# A helical minibinder against a DUF669 domain-containing protein

Target, a DUF669 domain-containing protein from the Telluria group: MNDISESEARSLLASFTYCEMDRDWMPEKIQPGTYTLAAGLLDKDGVGTRMQVELRFRRSHKTGLISYVFSVFKRTPHGTERVYQLDVRHSKKPIKNLHDKSHEHMGSRRSEGQEFWLHWQFEDVLQYFCNTTNIIMSPGPNHPEHFELKG

Starting binder, 67 residues: MSESMSREEVFLVLFSDLLAFILQDIRQFGRDIRNAESEEQFAQAWRQFRRQVRQDIRYFIREWENN

Folding the sequences together gives this model.
């Protein structure tokens, strides 16, 4: 597992970083129903921070399960390391039918998700993610399933 | 370290890191174009690749100037 420590993650996320998300969600051909957005994170002076944000949305064709996996990665010359990851699962069925629970990684520290996450919409997940990571997305992303909401 | 690196050693480390990051950018571009399903998505992938390379270079320049 390519995780940094919790303390390093909190240190990296303590400062505001910035990105623009006014672009189309990219499909993943291998996993139908999965869409991603990614961007490099800039500091207040517009210089790259060696961190990236990735927003991943999936609706399962089999079960209708909705999955949000929003991550911050740190780039190194040898690869990427996970700084933060928010994994939110949403099912139309009662929560007891899920094998993988919602969870959160602050570096290597895994925490189980809270019960109130079960009714979050995309915008709620995004707001929590950005507040937790101190990322300012301006402009922010469109909804992965409701592109025409802007138009 | 207790001894500082020479100016030339600093440049070589920073430049070597820059090459590694550009290779990562190229790999990401390859993944993006494999997933792209429209001309606009291809164009978006190209713009993001160029933006990322520019950011990597600007980071390199700032680090070089600060050392």
């Amino acid at each position: 597992m390519n995780d940094i420590s919790e303390s390093e993650a909190r240190s990296l996320l303590a400062s505001f970083t910035y990105c623009e998300m006014d672009r189309d969600w990219m499909p993943e051909k291998i996993q139908p129903g999965t869409y991603t957005l990614a961007a490099g994170l800039l500091d207040k002076d517009g210089v790259g921070t060696r961190m990236q944000v990735e927003l991943r949305f999936r609706r399962s064709h089999k079960t209708g399960l909705i999955s949000y996996v929003f991550s911050v990665f740190k780039r190194t010359p040898h690869g990427t390391e996970r700084v933060y990851q928010l994994d939110v699962r949403h099912s139309k069925k009662p929560i007891k039918n899920l094998h993988d629970k919602s969870h959160e990684h602050m570096g290597s520290r895994r925490s189980e998700g809270q019960e109130f996450w079960l009714h979050w919409q995309f915008e709620d997940v995004l707001q929590y993610f950005c507040n937790t990571t101190n990322i300012i997305m301006s402009p922010g992303p469109n909804h992965p399933e409701h592109f025409e909401l802007k138009g | 370290m207790s001894e500082s690196m020479s100016r030339e050693e600093v440049f070589l480390v920073l430049f070597s890191d820059l090459l590694a990051f550009i290779l990562q950018d190229i790999r990401q571009f390859g993944r993006d174009i494999r997933n792209a399903e429209s001309e606009e998505q291809f164009a978006q992938a190209w713009r993001q690749f160029r933006r990322q390379v520019r950011q990597d270079i600007r980071y390199f320049i700032r680090e070089w100037e600060n050392n």

The binder met the target with two helices and their connecting loop. Helix 1 lay against the target's Arg50, Arg75 and Pro77, and the connecting region reached its Met26, Pro27 and Lys29. Helix 2 ran from target Arg23 and Asp24 past Leu42 to Asp43 and Val47.

Every structure and binding outcome described here was computed, not measured. Each candidate was made from the current lead, initially the starting binder, and compared with it.

## The Arg75 patch and the Met26 loop

The first candidate, Phe21Leu/Gln41Glu/Gln48Arg/Tyr59Asn, was a far poorer predicted binder and could not be placed reliably on the target. In the lead, the binder's Phe21 and Tyr59 both rested on target Arg50, so shrinking them may have weakened that patch. Gln48Arg also put a positive charge where the binder had hydrogen-bonded to target Arg23. No single mutation could be blamed.

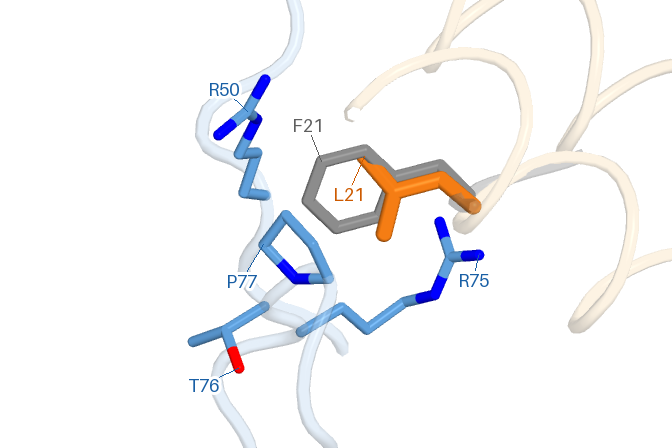
Phe21Leu beside target Arg50, Arg75, Thr76 and Pro77, with the old side chain in gray, the new one in orange and target residues in blue. Each close-up shows one of several predicted models, with close polar atoms joined by dashes; the text counts only contacts that most of the models share.

Asp56Glu/Arg62Lys left predicted affinity about the same and was not kept. Binder Glu56 retained the salt bridges to target Arg50 and Arg75, while Lys62 still paired with target Asp43 and touched Val47. Binder Gln55 added a hydrogen bond to the target's Gly48 backbone. Preserving the charges apparently mattered more than their exact geometry.

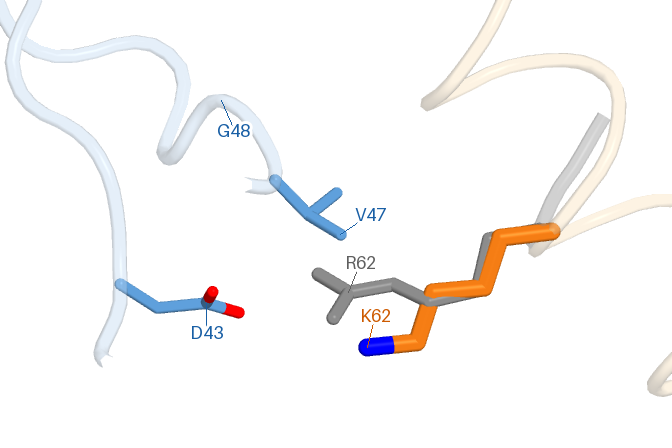
Arg62Lys with target Asp43, Val47 and Gly48.

Ala20Pro/Gln24His/Ala36Leu/Arg51Asn was expected to reduce affinity sharply. The binder's Gln24 had hydrogen-bonded to target Arg75 and the Thr76 backbone, whereas histidine only grazed the surface. Binder Pro20 still touched target Pro77, but proline lacks the backbone NH a helix needs and may have distorted helix 1. Consistent with that, binder Asp17 left target Pro77, and Arg34 and Asn35 lost their hydrogen bonds to target Lys29.

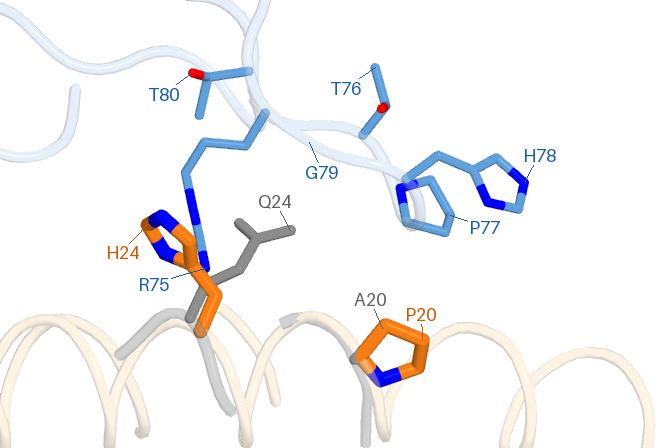
Gln24His and Ala20Pro beside the target stretch from Arg75 to Thr80.

Asp25Tyr/Asn35Met/Gln41Asn/Arg62Gln also gave a much poorer predicted binder, with no dependable docked structure. It removed the charges behind two salt bridges, from binder Asp25 to target Arg75 and from binder Arg62 to target Asp43. It also altered both of the binder's amide side chains lying against target Pro27. The damage may have been cumulative.

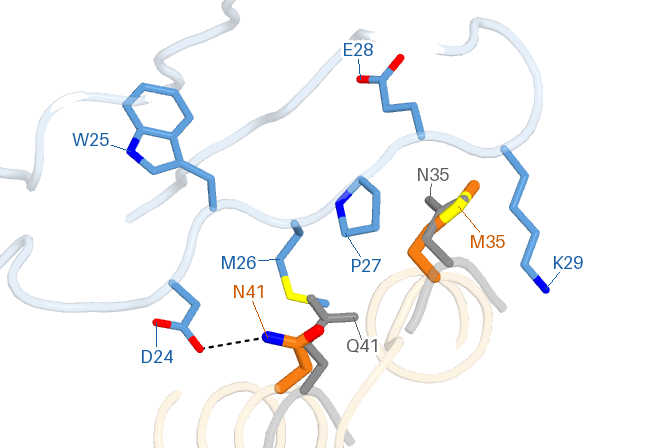
Asn35Met and Gln41Asn beside the target loop from Asp24 to Lys29.

Phe21Ala/Gln41Leu was expected to enhance affinity and became the current lead. Binder Ala21 gave up the ring's packing against target Arg75, Thr76 and Pro77, but kept the Arg50 contact and a backbone hydrogen bond with Arg75. Nearby, binder Asp17 gained a salt bridge to target Arg50 and Gln24 settled against target Arg75, perhaps because there was more room. Binder Leu41 touched target Met26 and Pro27 as glutamine had, with a nonpolar side chain that plausibly suited them better. Either mutation, or both, could have produced the gain.

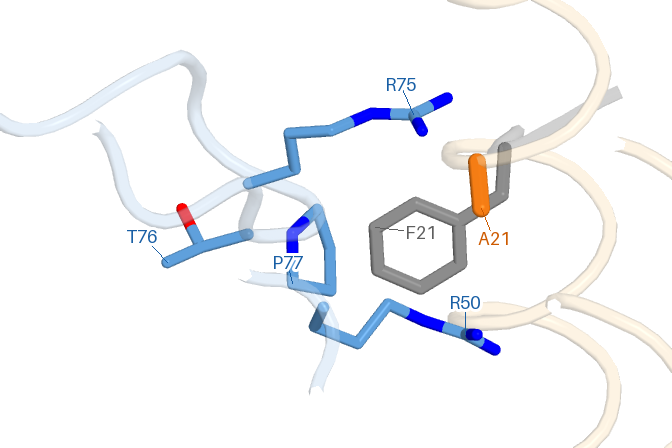
Phe21Ala with target Arg50, Arg75, Thr76 and Pro77.

## Helix 2, from target Asp24 to Leu42

With Gln44Asn/Gln55Asn/Asp56Glu/Arg62Gln, predicted affinity fell steeply and the binder's position became uncertain. Asparagine may have been too short to reach the target's Asp24 backbone from binder position 44, or its Leu42 from position 55. Neutral Gln62 could not replace the binder arginine's salt bridges, now to both target Asp43 and Asp45. Asp56Glu had been tolerated earlier, making it a less likely cause.

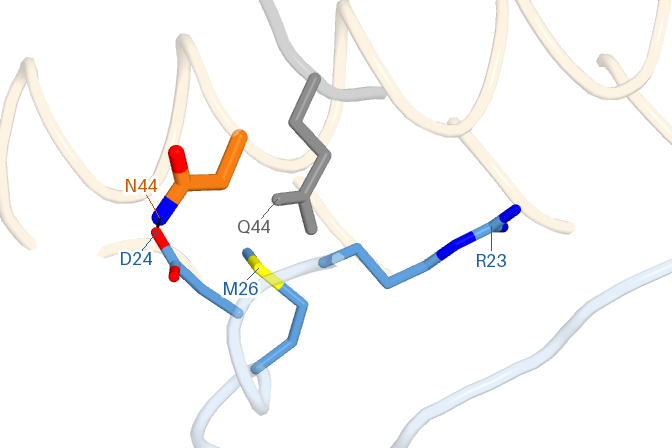
Gln44Asn with target Arg23, Asp24 and Met26.

Glu40Arg/Gln48Asp/Gln52Met/Gln55Tyr was a better predicted binder and took over as the current lead. Binder Glu40 had made no consistent contact, but arginine paired with target Asp24 and hydrogen-bonded to the Lys150 backbone. Binder Asp48 added a salt bridge to the existing contact with target Arg23. Binder Met52 and Tyr55 both covered target Gly40, with the tyrosine also keeping the Leu42 contact. Glycine leaves a strand's surface open, which can suit large neighbors. All four mutations added contacts, so their shares of the gain remained unknown.

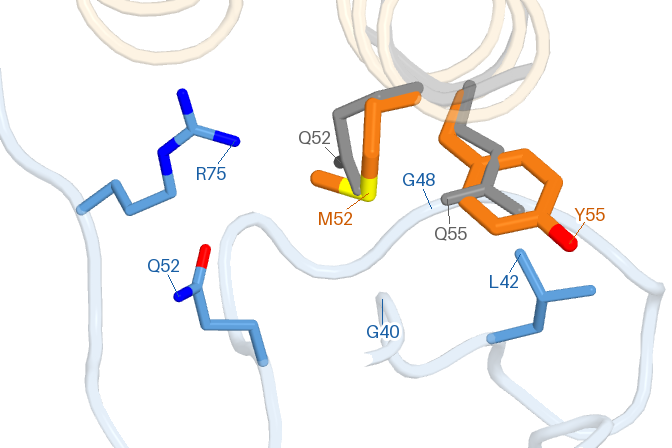
Gln55Tyr and Gln52Met with target Gly40, Leu42, Gly48, Gln52 and Arg75.

Asp17Ser/Arg40Gln/Arg51Asp/Tyr55Ile was expected to reduce affinity greatly. Binder Ser17 and Gln40 lost the salt bridges to target Arg50 and Asp24, respectively. In the current lead, binder Arg51 paired with target Glu20 and Asp22 despite lying near Arg23; aspartate, probably repelled by those acids, made no lasting contact. Binder Ile55 still reached target Leu42 but left Gly40 uncovered.

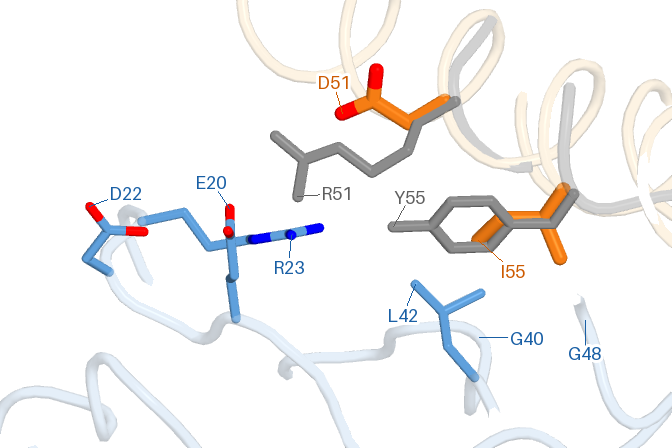
Tyr55Ile and Arg51Asp with target Glu20, Asp22, Arg23, Gly40 and Leu42.

## Helix 1 and the connecting loop

Ala21Val/Arg31Lys/Glu37Arg/Phe60Ile made no appreciable difference to predicted affinity, and the lead stayed. Binder Val21 reproduced alanine's contacts, and Arg37 rested on target Pro27 despite the charge reversal. Binder positions 31 and 60 had little contact before or after. Binder Gln24 lost its hold on target Arg75 while Met52 gained a contact there, possibly in compensation.

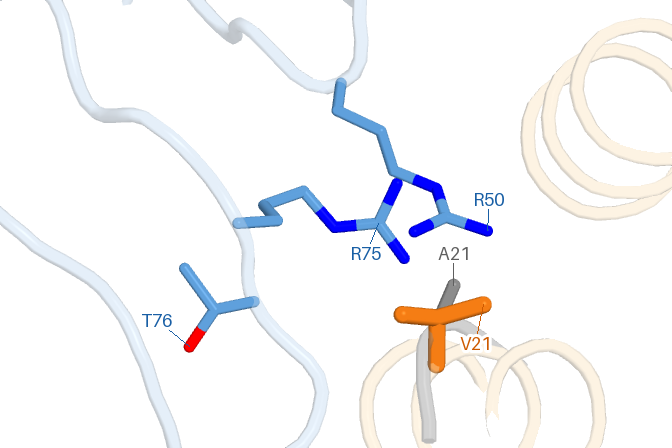
Ala21Val with target Arg50, Arg75 and Thr76.

Leu18Ile/Ala21Val/Arg34Met/Arg62Ile produced a far poorer predicted binder with no convincing placement. Valine had just been tolerated at binder position 21, Leu18 was marginal to the interface, and Arg34 had contributed a backbone hydrogen bond. The clearest chemical loss was at binder position 62, where isoleucine could not pair with target Asp43 and Asp45. The two new isoleucines may also have made the helices less stable.

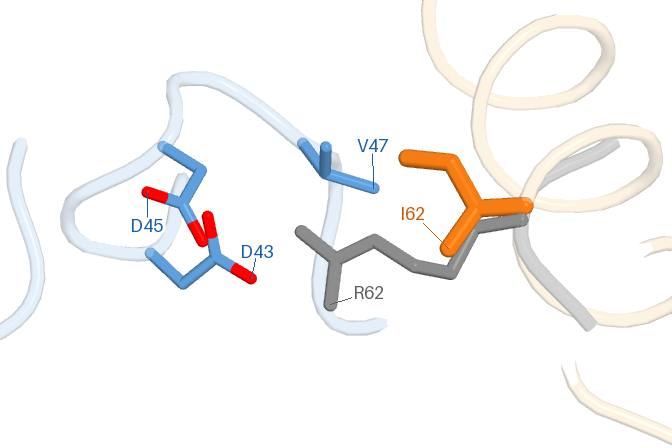
Arg62Ile, laid onto the current lead's pose, with target Asp43, Asp45 and Val47.

For Asp25Leu/Glu37Tyr/Arg40Leu/Arg51His, a large reduction in affinity was expected. Binder Leu25 still lay against target Arg75, but without a salt bridge. Leu40 only brushed target Asp24, and His51 no longer engaged target Glu20 or Asp22. Binder Tyr37 kept the contact with target Pro27. Helix 1 picked up contacts with target Gly79 and Thr80 but lost hydrogen bonds to Arg75. The new packing apparently could not replace the charge pairs.

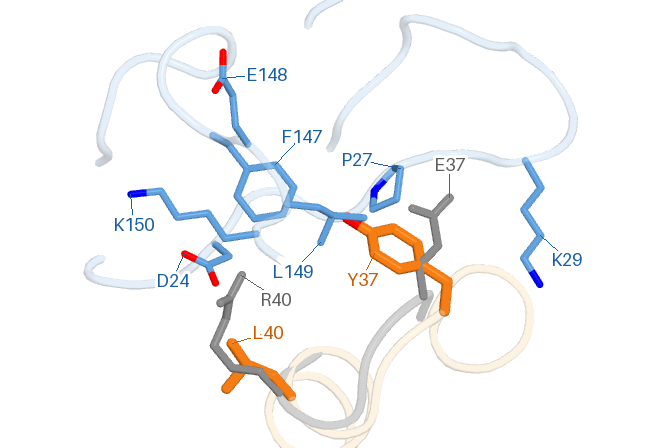
Glu37Tyr and Arg40Leu with target Asp24, Pro27, Lys29 and Lys150.

Leu18Ile/Asp25Glu/Ala36Gly/Tyr55Asp was a much poorer predicted binder, and its docking was unresolved. Tyr55Asp replaced the ring covering target Gly40 and Leu42 with a short, charged group, probably costly on a nonpolar patch. Binder Glu25 preserved the charge facing target Arg75, though with a different reach, and Gly36 may have loosened the binder's loop. These effects could not be separated.

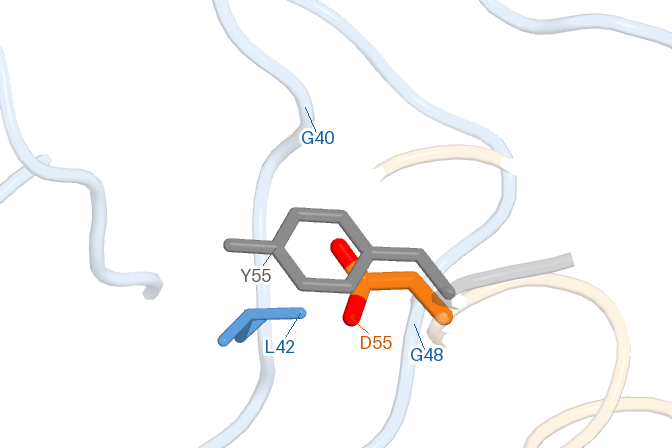
Tyr55Asp with target Gly40, Leu42 and Gly48.

## The target's Asp24 and Asp43 loops

Arg40Trp/Gln44Phe was expected to reduce affinity, though less drastically. Binder Trp40 hydrogen-bonded to target Asp24 and touched Gly151, but gave up the salt bridge and the bond to the Lys150 backbone. Binder Phe44 still lay on target Arg23 and Asp24, yet could not form glutamine's hydrogen bond to the Asp24 backbone. This polar edge seemed to favor charge and hydrogen bonding over aromatic bulk.

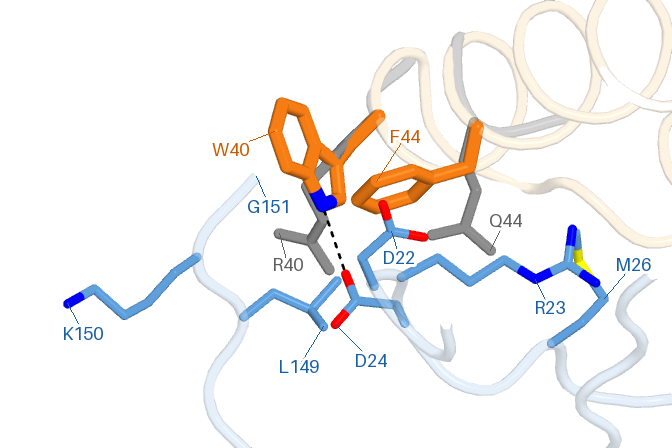
Gln44Phe and Arg40Trp with target Arg23, Asp24, Lys150 and Gly151.

Predicted affinity dropped heavily with Ala20Met/Arg40Gln/Leu41Ile/Gln44Glu, and no trustworthy complex emerged. Near target Asp24, the binder lost the positive charge at position 40 and gained a negative one at 44, a likely source of repulsion. Binder Met20 and Ile41 also changed the shapes presented to target Pro77 and to Met26 and Pro27, with unknown effect.

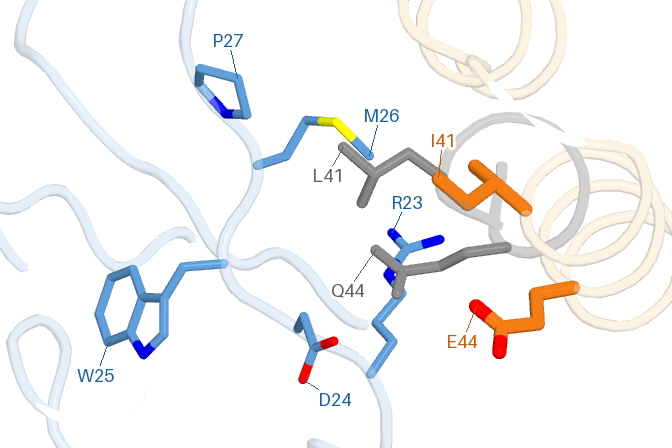
Gln44Glu and Leu41Ile beside the target loop from Arg23 to Pro27.

Asp25Lys/Arg40Asn/Tyr59Asp/Arg62His was likewise a far poorer predicted binder, without a well-defined position on the target. Binder Lys25 brought a like charge to the position facing target Arg75, while Asn40 and the mostly neutral His62 were ill suited to replace arginines paired with target aspartates. Binder Asp59 could in principle attract target Arg50, but lacked the ring that had spanned Gly48, Thr49 and Arg50.

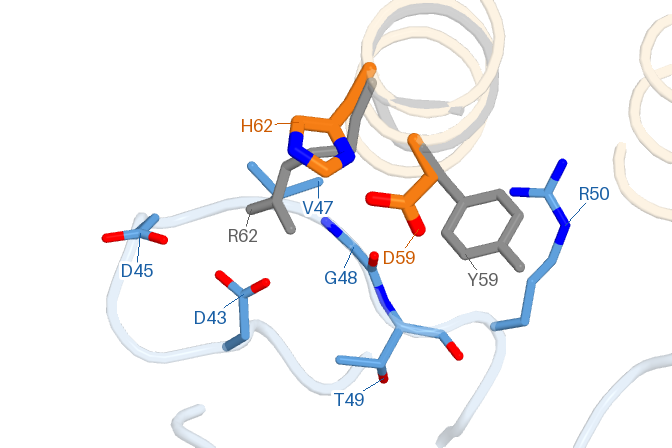
Tyr59Asp and Arg62His, laid onto the current lead's pose, with target Asp43, Asp45, Gly48, Thr49 and Arg50.

Asp17Gln/Arg58Leu was expected to leave affinity essentially unchanged and was not adopted. Binder Gln17 kept the contact with target Pro77 but lost the salt bridge to Arg50. Binder Leu58 rested on target Val47, which arginine had only skimmed. Either the two changes offset each other or neither mattered much.

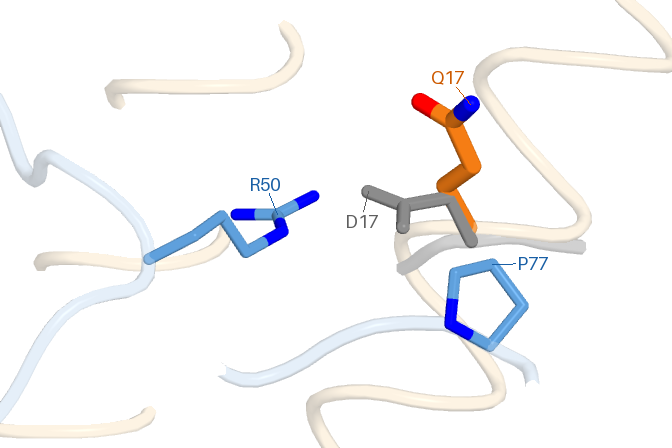
Asp17Gln with target Arg50 and Pro77.

## What the predictions favored

The best design carried Phe21Ala/Glu40Arg/Gln41Leu/Gln48Asp/Gln52Met/Gln55Tyr. It was a far better predicted binder than the start, with a confidently modelled interface.

Final binder: MSESMSREEVFLVLFSDLLAAILQDIRQFGRDIRNAESERLFAQAWRDFRRMVRYDIRYFIREWENN

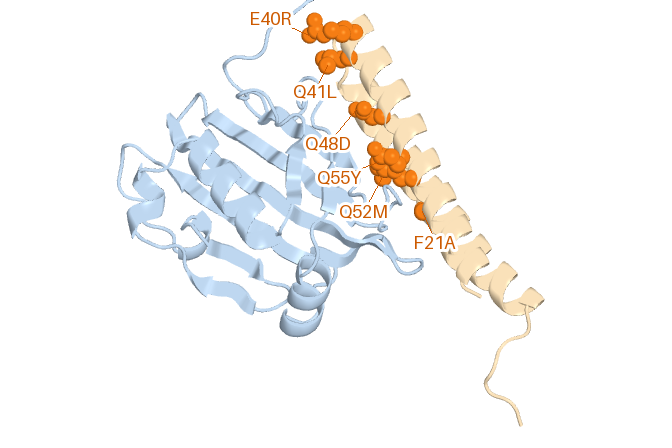
The whole final complex, with the target in pale blue, the binder in pale orange and side chains that differ from the start as orange spheres.

Because mutations always came in groups, the preferences at individual positions were inferences. Above all, the predictions favored matching the target's alternating charges. That meant binder acids at 25, 48 and 56, facing target Arg75, Arg23 and Arg50, respectively. It also meant arginine at 40 for target Asp24, arginine at 51 for Glu20 and Asp22, and a basic residue at 62 for Asp43 and Asp45.

Between these pairs, the favored binder had a small residue at 21, leucine at 41 on target Met26 and Pro27, and Met52 and Tyr55 over target Gly40. Binder Tyr59 covered target Gly48 to Arg50, while Gln24 and Gln44 supplied hydrogen bonds to the target backbone. Binder positions 17, 31, 37, 58 and 60 appeared more tolerant.

The predictions argued against neutralizing or reversing several paired charges, replacing the binder's tyrosines with small polar residues, putting aromatic rings at both 40 and 44, and introducing proline into helix 1.